Side-chain replacements in a minibinder against a YceI-like protein

The binder covered a largely nonpolar surface on a lipid/polyisoprenoid-binding YceI-like domain-containing protein from Actinomycetota. This surface was made of a short helix, the ends of two strands and the loops around them, and the 70-residue binder laid two helices against it.

Target sequence: MTEQTTTTKQALPTGTWNADTVHSTVGFAVPYLTGNFQGTFSDFDARLSDGVLVGTAEVASVQVKDPNLEAHLQSPDFFDAERFPQLSFEARDISRSGDDLSIAGMLTLKGHTEAVEIEGHINDPASDPYGGERFGLQLETTVDRTKFGLNWNNPLPSGDPALANDVTIIVDLQLVKES

Starting binder: SRKEKILEMYEIVIEFFGFVIKQLKEAIEEFKNSSSEERRKEIKSKIFFLIFLLYLAEDRMEELEELLAE

Predicted structure:
């Protein structure tokens, strides 16, 4: 057995970093007919500390174009926000090659926890106009929503499903160093 | 043409909307005729999702109408 010392903490900036939620976004897209059904979560947090990336989003903060769709998404057949008010993510397995990241973590949604593989891009730390230090982190992954009990669908006349099972999750973070 | 492509997309969405309306009517009739609580729950979930799809289709039609007005 070969033991290797990994420097995953050197793959990401050291210290403690919190998301600037004003300049960050958490979104998703699902293929639907001739386009995509897209949304964001407006109430979320993310934190990087000691090589561990953790994130949460309030399901009730989901934003889509139509408020009626927002209400449907929170219902028991969808996210079931009353019973499962948050989605959460944790990753300890982060590797870097240049500005590209490969992240393995666990996503919890609607009481289901599944392993996810995330592709990322990092912008190195720089001084910000607010007197602090920040870096950028862009994350993208595709997950099968049916693994989280999000099975709602309907066949088209052709027999194909109206909504794809694969959901693209797109996260764009600015992380600010905690003083 | 771009306009012709947008009109084709619009027609697809309208046909889908009509298809969902038909399914919704059938689900409502099935609900009325069901005496099983388990089956009624399943039908309610389907009805709820069909309503979700009607909202999605309506939003898509509105978006395409805006593109046609450009």
């Amino acid at each position: 057995m070969t033991e290797q010392t990994t420097t995953t903490k050197q793959a990401l900036p050291t210290g403690t970093w919190n998301a600037d939620t004003v300049h960050s976004t958490v979104g998703f897209a699902v293929p639907y007919l001739t386009g995509n059904f897209q949304g964001t979560f407006s109430d979320f947090d993310a934190r990087l500390s000691d090589g561990v990336l953790v994130g949460t989003a309030e399901v009730a903060s989901v934003q889509v174009k139509d408020p009626n769709l927002e209400a449907h998404l929170q219902s028991p057949d969808f996210f079931d926000a009353e019973r499962f008010p948050q989605l959460s993510f944790e990753a300890r397995d982060i590797s870097r090659s240049g500005d590209d990241l490969s992240i393995a973590g666990m996503l919890t949604l609607k009481g289901h926890t599944e392993a996810v593989e995330i592709e990322g891009h990092i912008n190195d730390p720089a001084s910000d106009p607010y007197g602090g230090e920040r870096f950028g982190l862009q994350l993208e992954t595709t997950v099968d929503r049916t693994k989280f009990g999000l099975n709602w669908n309907n066949p088209l006349p052709s027999g194909d499903p109206a909504l794809a099972n694969d959901v693209t999750i797109i996260v764009d973070l600015q992380l600010v160093k905690e003083s | 043409s771009r306009k012709e492509k947008i009109l084709e997309m619009y027609e697809i969405v309208i046909e889908f909307f009509g298809f969902v309306i038909k399914q919704l009517k059938e689900a409502i009739e099935e609900f009325k005729n069901s005496s099983s609580e388990e089956r009624r729950k399943e039908i309610k979930s389907k009805i709820f999702f069909l309503i979700f799809l009607l909202y999605l289709a309506e939003d898509r039609m509105e978006e395409l109408e805006e593109l046609l007005a450009e």

Binder helix 1 ran past target L33 and T34 and the loop holding L156 and P157. Helix 2 lay along the target helix containing L69 and H72, reaching target F78 and W152 at one end and Y32 at the other.

All structures were predicted, and each outcome came from comparing computed interface scores rather than from measurement. Each variant was made from, and compared with, the best design up to that point, called the working design.

1. F49K replaced a helix 2 ring that rested against target F78, W152, N153, N154 and L163. The score was essentially unchanged, and the starting binder remained the working design. The lysine touched only target D77 and W152. Lying near an acid may have offset the lost packing, or the ring may have contributed little.

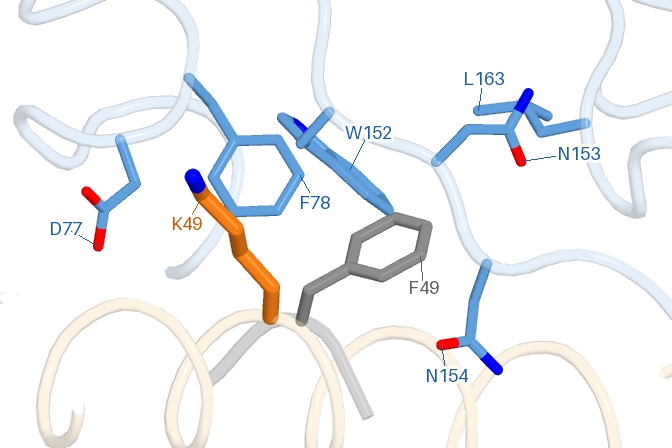
F49K is shown with target D77, F78 and W152, with the old side chain gray, the new one orange and target residues blue. Dashes in these pictures mark polar contacts in a single prediction; the text counts only contacts that most of the models share.

2. D59L changed a helix 2 aspartate that sat against target D66, close to a like charge. This variant was superior by the score and became the working design. The leucine met target F37, K65 and L69, while binder R60 gained a hydrogen bond to the backbone of target L33. Trading a repulsion for nonpolar contact probably explained the gain.

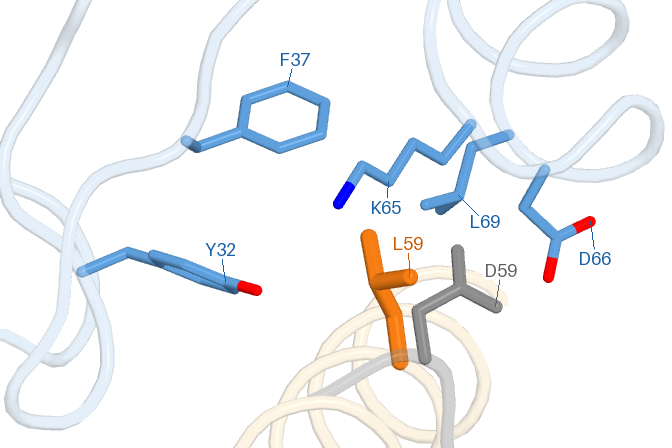
D59L is shown beside target F37, K65, D66 and L69.

3. L56F enlarged a helix 2 residue nestled among target Y32, L33, F37 and L69. The two designs scored about level, so the leucine stayed. The ring reached target W152 and L163 but gave up L33. The site apparently had room for more bulk without rewarding it.

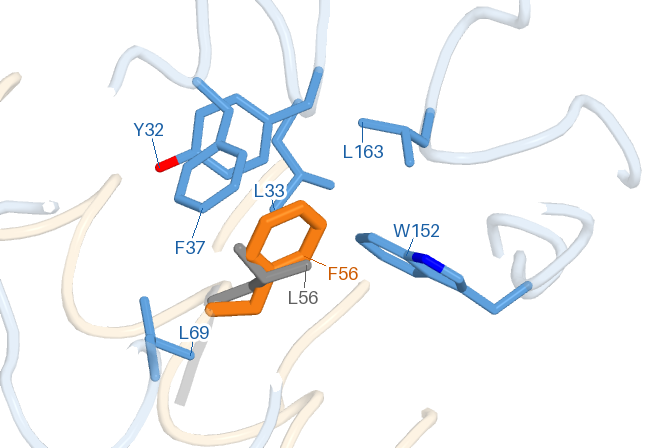
L56F appears among target Y32, L33, F37, L69, W152 and L163.

4. F19M replaced a helix 1 ring lying on target P155 and P157. By the score the methionine was superior, and it was carried forward. It contacted target L156 and P157, and binder F16 picked up P155. A flexible chain may have followed this loop more closely and left room for the neighbouring ring.

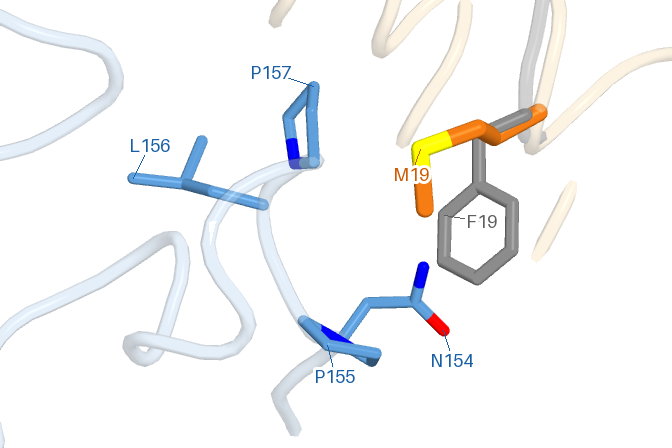
F19M is drawn with target P155, L156 and P157.

5. F49I returned to the phenylalanine that now touched target F78, W152 and N153. The score hardly moved, and the working design stood. Like the lysine before it, isoleucine contacted only target D77 and W152. That two such different residues could stand in suggested that the ring was dispensable.

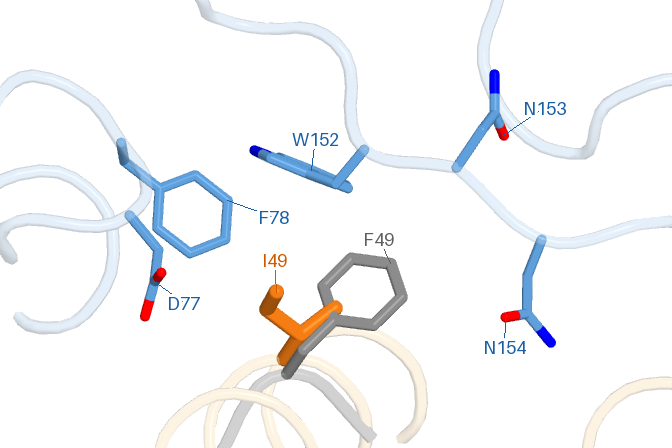
F49I is shown near target D77, F78, W152 and N153.

6. R60K altered a helix 2 arginine that lay against target Y32 and L33 and hydrogen-bonded to T34 and to the backbone of L33 and T34. The variant was far inferior by the score, and arginine was retained. Lysine only grazed target Y32, T34 and G35, and binder I12 lost its contact with T34. Positive charge alone seemed insufficient: the flat guanidinium of arginine can donate hydrogen bonds in several directions, in a geometry that lysine cannot reproduce.

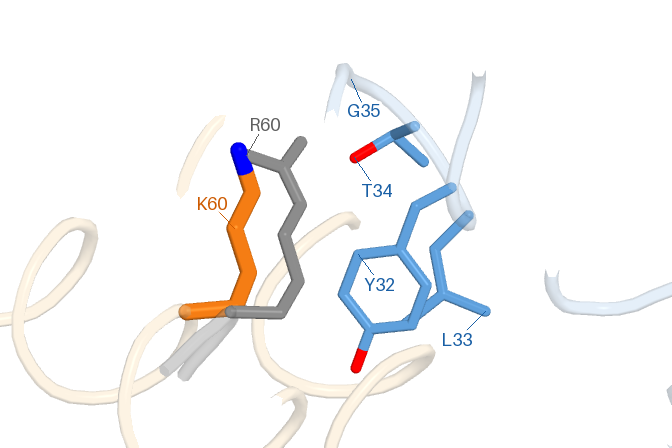
R60K is shown with target Y32, L33, T34 and G35.

7. E66A shortened a helix 2 glutamate that had no persistent contact with the target. It scored on a par with the working design and was not adopted. Alanine made no lasting contact either, as would be expected outside the interface.

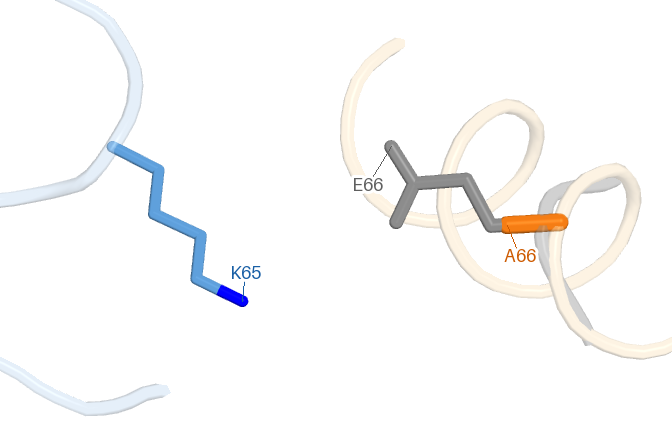
E66A is drawn with target K65.

8. F52M/E63R changed two helix 2 residues: a ring seated among target L69, H72, L73, F78 and W152, and a glutamate hydrogen-bonded to target Y32. The pair proved far inferior by the score and was dropped. The prediction gave no reliable placement of the binder, so no new contacts could be read. Either replacement, or both, could have been responsible.

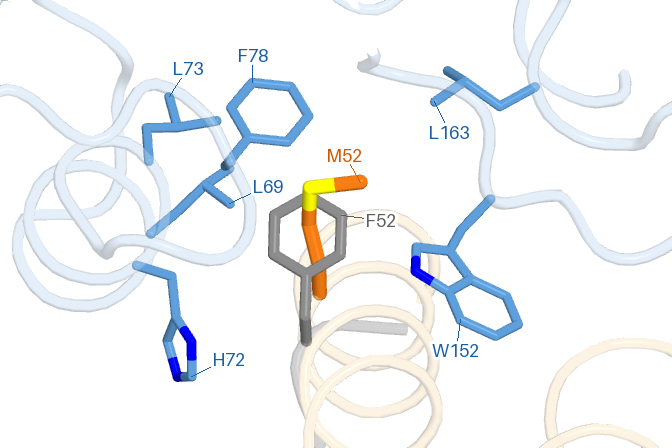
F52M is shown among target L69, H72, L73, F78 and W152.

9. L53F enlarged a helix 2 leucine whose only partner was target N154. The result was superior by the score, and F53 joined the working design. The ring spread across target N153, N154 and A162, probably covering a stretch of loop that leucine was too small to reach.

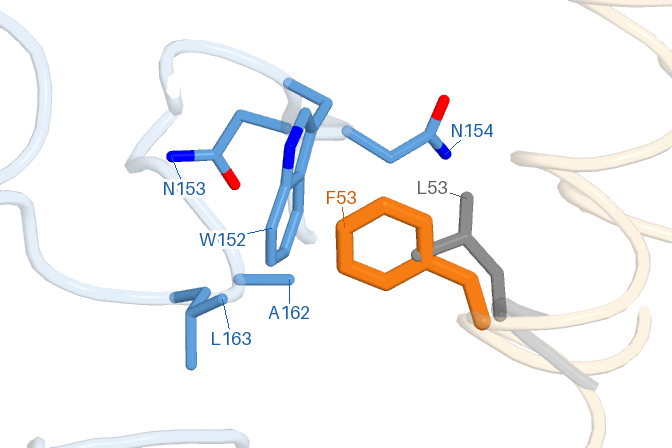
L53F appears against target N153, N154 and A162.

10. F16L/E63K replaced the helix 1 ring that touched target L33, N154, P155, L156 and A162, along with the glutamate bonded to target Y32. By the score this combination was far inferior, and neither replacement was kept. The leucine reached only target Y32 and L156, and the lysine found no stable partner. Both sites had lost contacts, so the cost could not be divided between them.

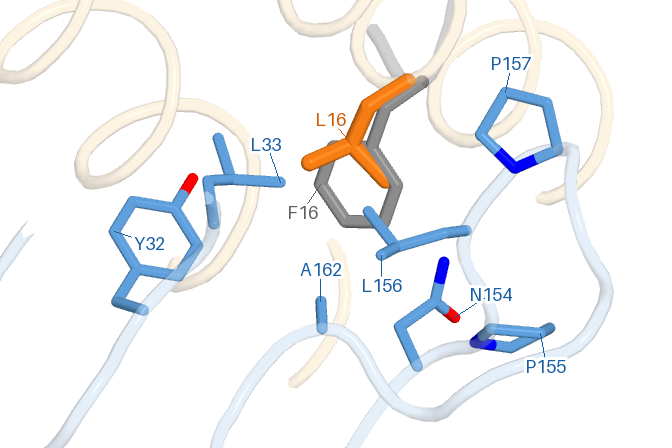
F16L is shown with target Y32, L33, N154, P155, L156 and A162.

11. Y55H exchanged a helix 2 tyrosine lying along target N68, L69 and H72. The score was much the same, and tyrosine remained. Histidine kept target N68 and L69 but not H72, suggesting that a smaller, more polar ring covered enough of this helix.

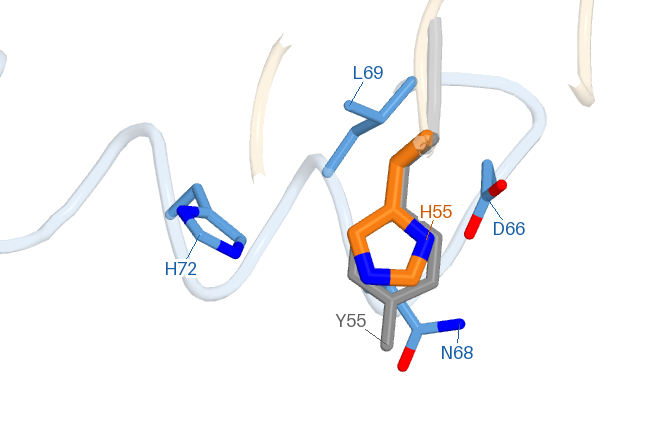
Y55H is drawn beside target N68, L69 and H72.

12. F52D put an acid in place of the ring surrounded by target L69, H72, L73, F78 and W152. This variant came out far inferior by the score and was discarded. Aspartate hydrogen-bonded to target H72 and touched W152, but lost L69, L73 and F78. Binder S45 also lost its hydrogen bond to target D77. The new bond was probably poor compensation for vacating a hydrophobic pocket and bringing a charge into it.

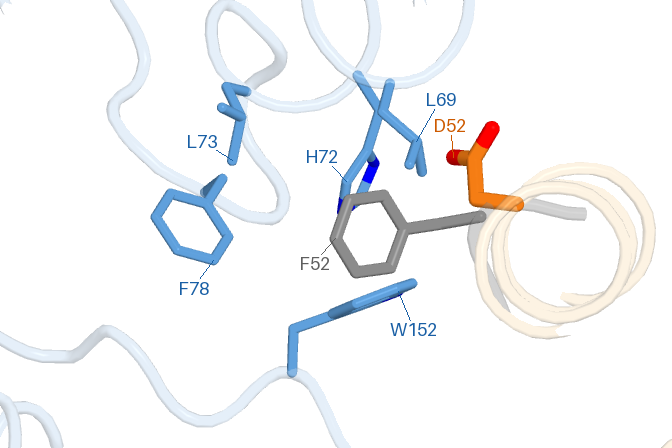
F52D is shown among target L69, H72, L73, F78 and W152.

13. E63F replaced, this time alone, the glutamate hydrogen-bonded to target Y32. It was inferior by the score, so glutamate stayed. The ring made no consistent contact, and binder L59 slipped off target K65 and L69. The bond to the tyrosine may have helped hold this end of helix 2 in place.

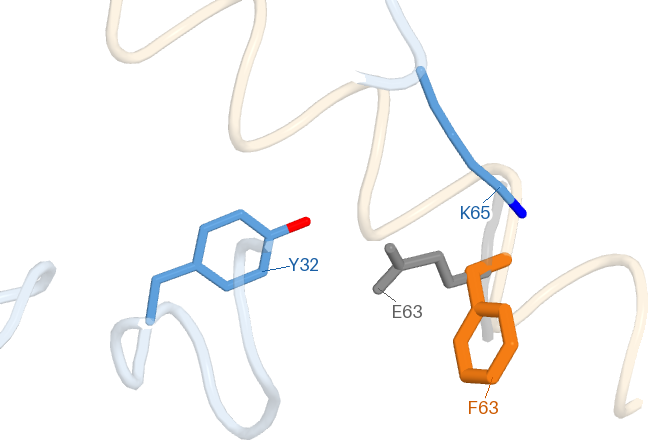
E63F appears with target Y32 and K65.

14. F16I changed only the ring that spanned target L33, N154, P155, L156 and A162. The score placed it as far inferior, and the working design was unaltered. Isoleucine kept just target L33 and L156, while binder E15 and M19 lost P157 and L156, respectively. Hydrophobicity without the ring's reach was apparently not enough to hold helix 1 against the loop.

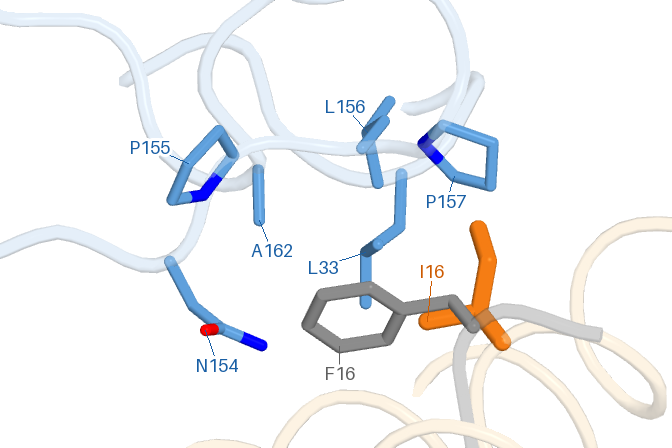
F16I is drawn with target L33, N154, P155, L156 and A162.

15. F53Y added a hydroxyl to the ring resting on target N153, N154 and A162. Tyrosine was inferior by the score and was not taken forward. It kept those contacts and added hydrogen bonds to target N153 and the backbone of W152, although binder L59 lost target L69. The contacts did not readily explain the result; stripping water from the hydroxyl may have cost more than the bonds returned.

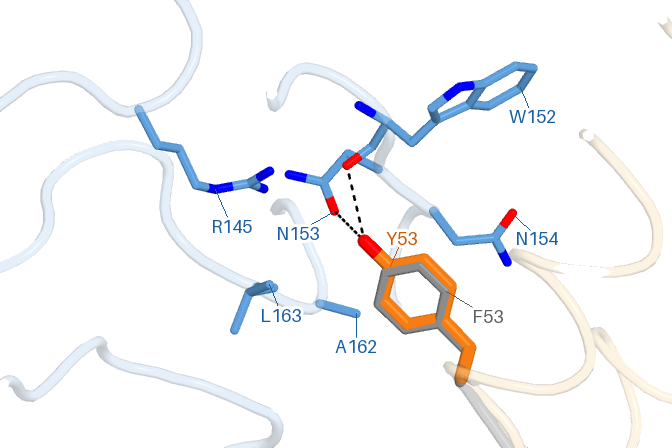
F53Y is shown against target W152, N153, N154 and A162.

16. F48S/F49I replaced adjacent helix 2 rings, the first touching target H72, S75 and F78, the second target D77, F78 and W152. Together they were superior by the score, and both entered the working design. Serine merely brushed the target, while isoleucine sat against target F78 and W152. Less bulk may have let the helix settle. F49I alone had been neutral, but that was before L53F, and F48S was never tried separately, so the gain belonged to the pair.

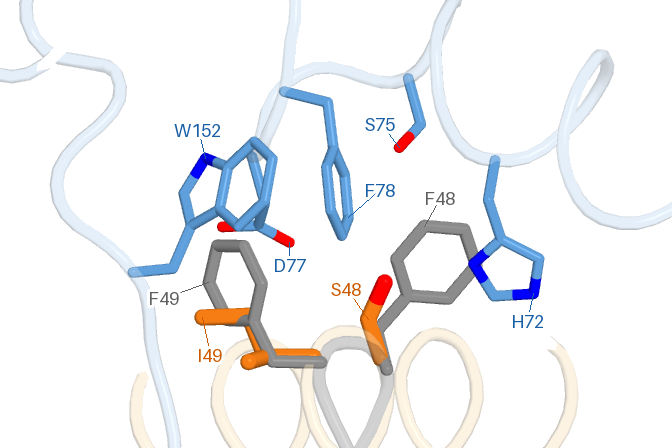
F48S/F49I is shown near target H72, S75, D77, F78 and W152.

17. F16S put a small polar residue in place of the ring contacting target L33, N154, P155, L156 and A162. The variant was inferior by the score, and phenylalanine was retained. Serine scarcely reached target Y32, L33 and L156, and binder R60 lost its bond to the backbone of target L33. Lost reach was again the likely cause. The contacts did not explain why the penalty was milder than for isoleucine, though the working design had changed in between.

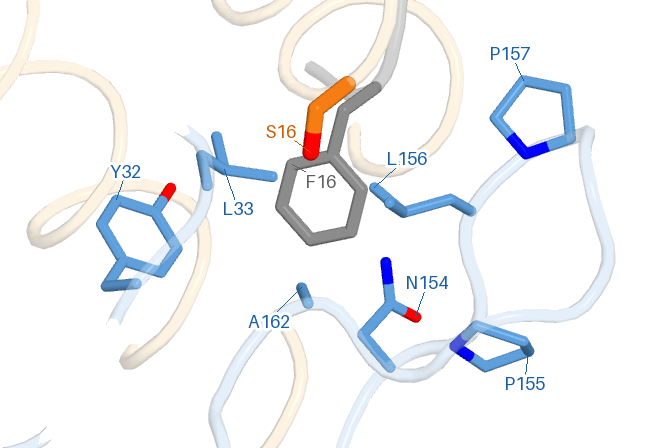
F16S appears with target Y32, L33, N154, P155, L156 and A162.

The best design overall was variant 16, carrying F19M/F48S/F49I/L53F/D59L. It was far superior to the starting binder by the score, and its interface was predicted with confidence.

Final binder: SRKEKILEMYEIVIEFFGMVIKQLKEAIEEFKNSSSEERRKEIKSKISILIFFLYLAELRMEELEELLAE

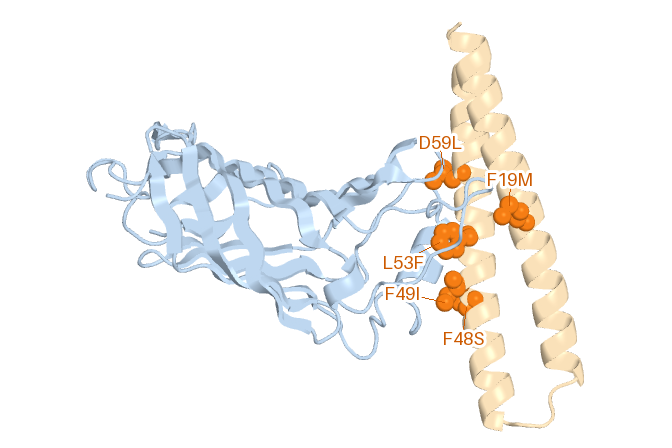
The final complex is shown with the target pale blue, the binder pale orange and the side chains that differ from the start as orange spheres.

For this target, the predictions favored an interface built on binder F16, F52 and R60. Position 16 needed a ring spanning target L33 and the loop around L156, position 52 a large hydrophobe in the pocket lined by target L69, L73 and F78, and position 60 an arginine bonding to target L33 and T34. Around these, they favored methionine at binder position 19, phenylalanine at 53, leucine at 59 and a glutamate at 63 to accept a hydrogen bond from target Y32. Serine and isoleucine together were preferred to two rings at 48 and 49, while 55, 56 and 66 tolerated the replacements tried. The choices to avoid, by these predictions, were a smaller residue at 16, an acid at 52 or 59, tyrosine at 53, lysine at 60 and giving up the hydrogen bond at 63.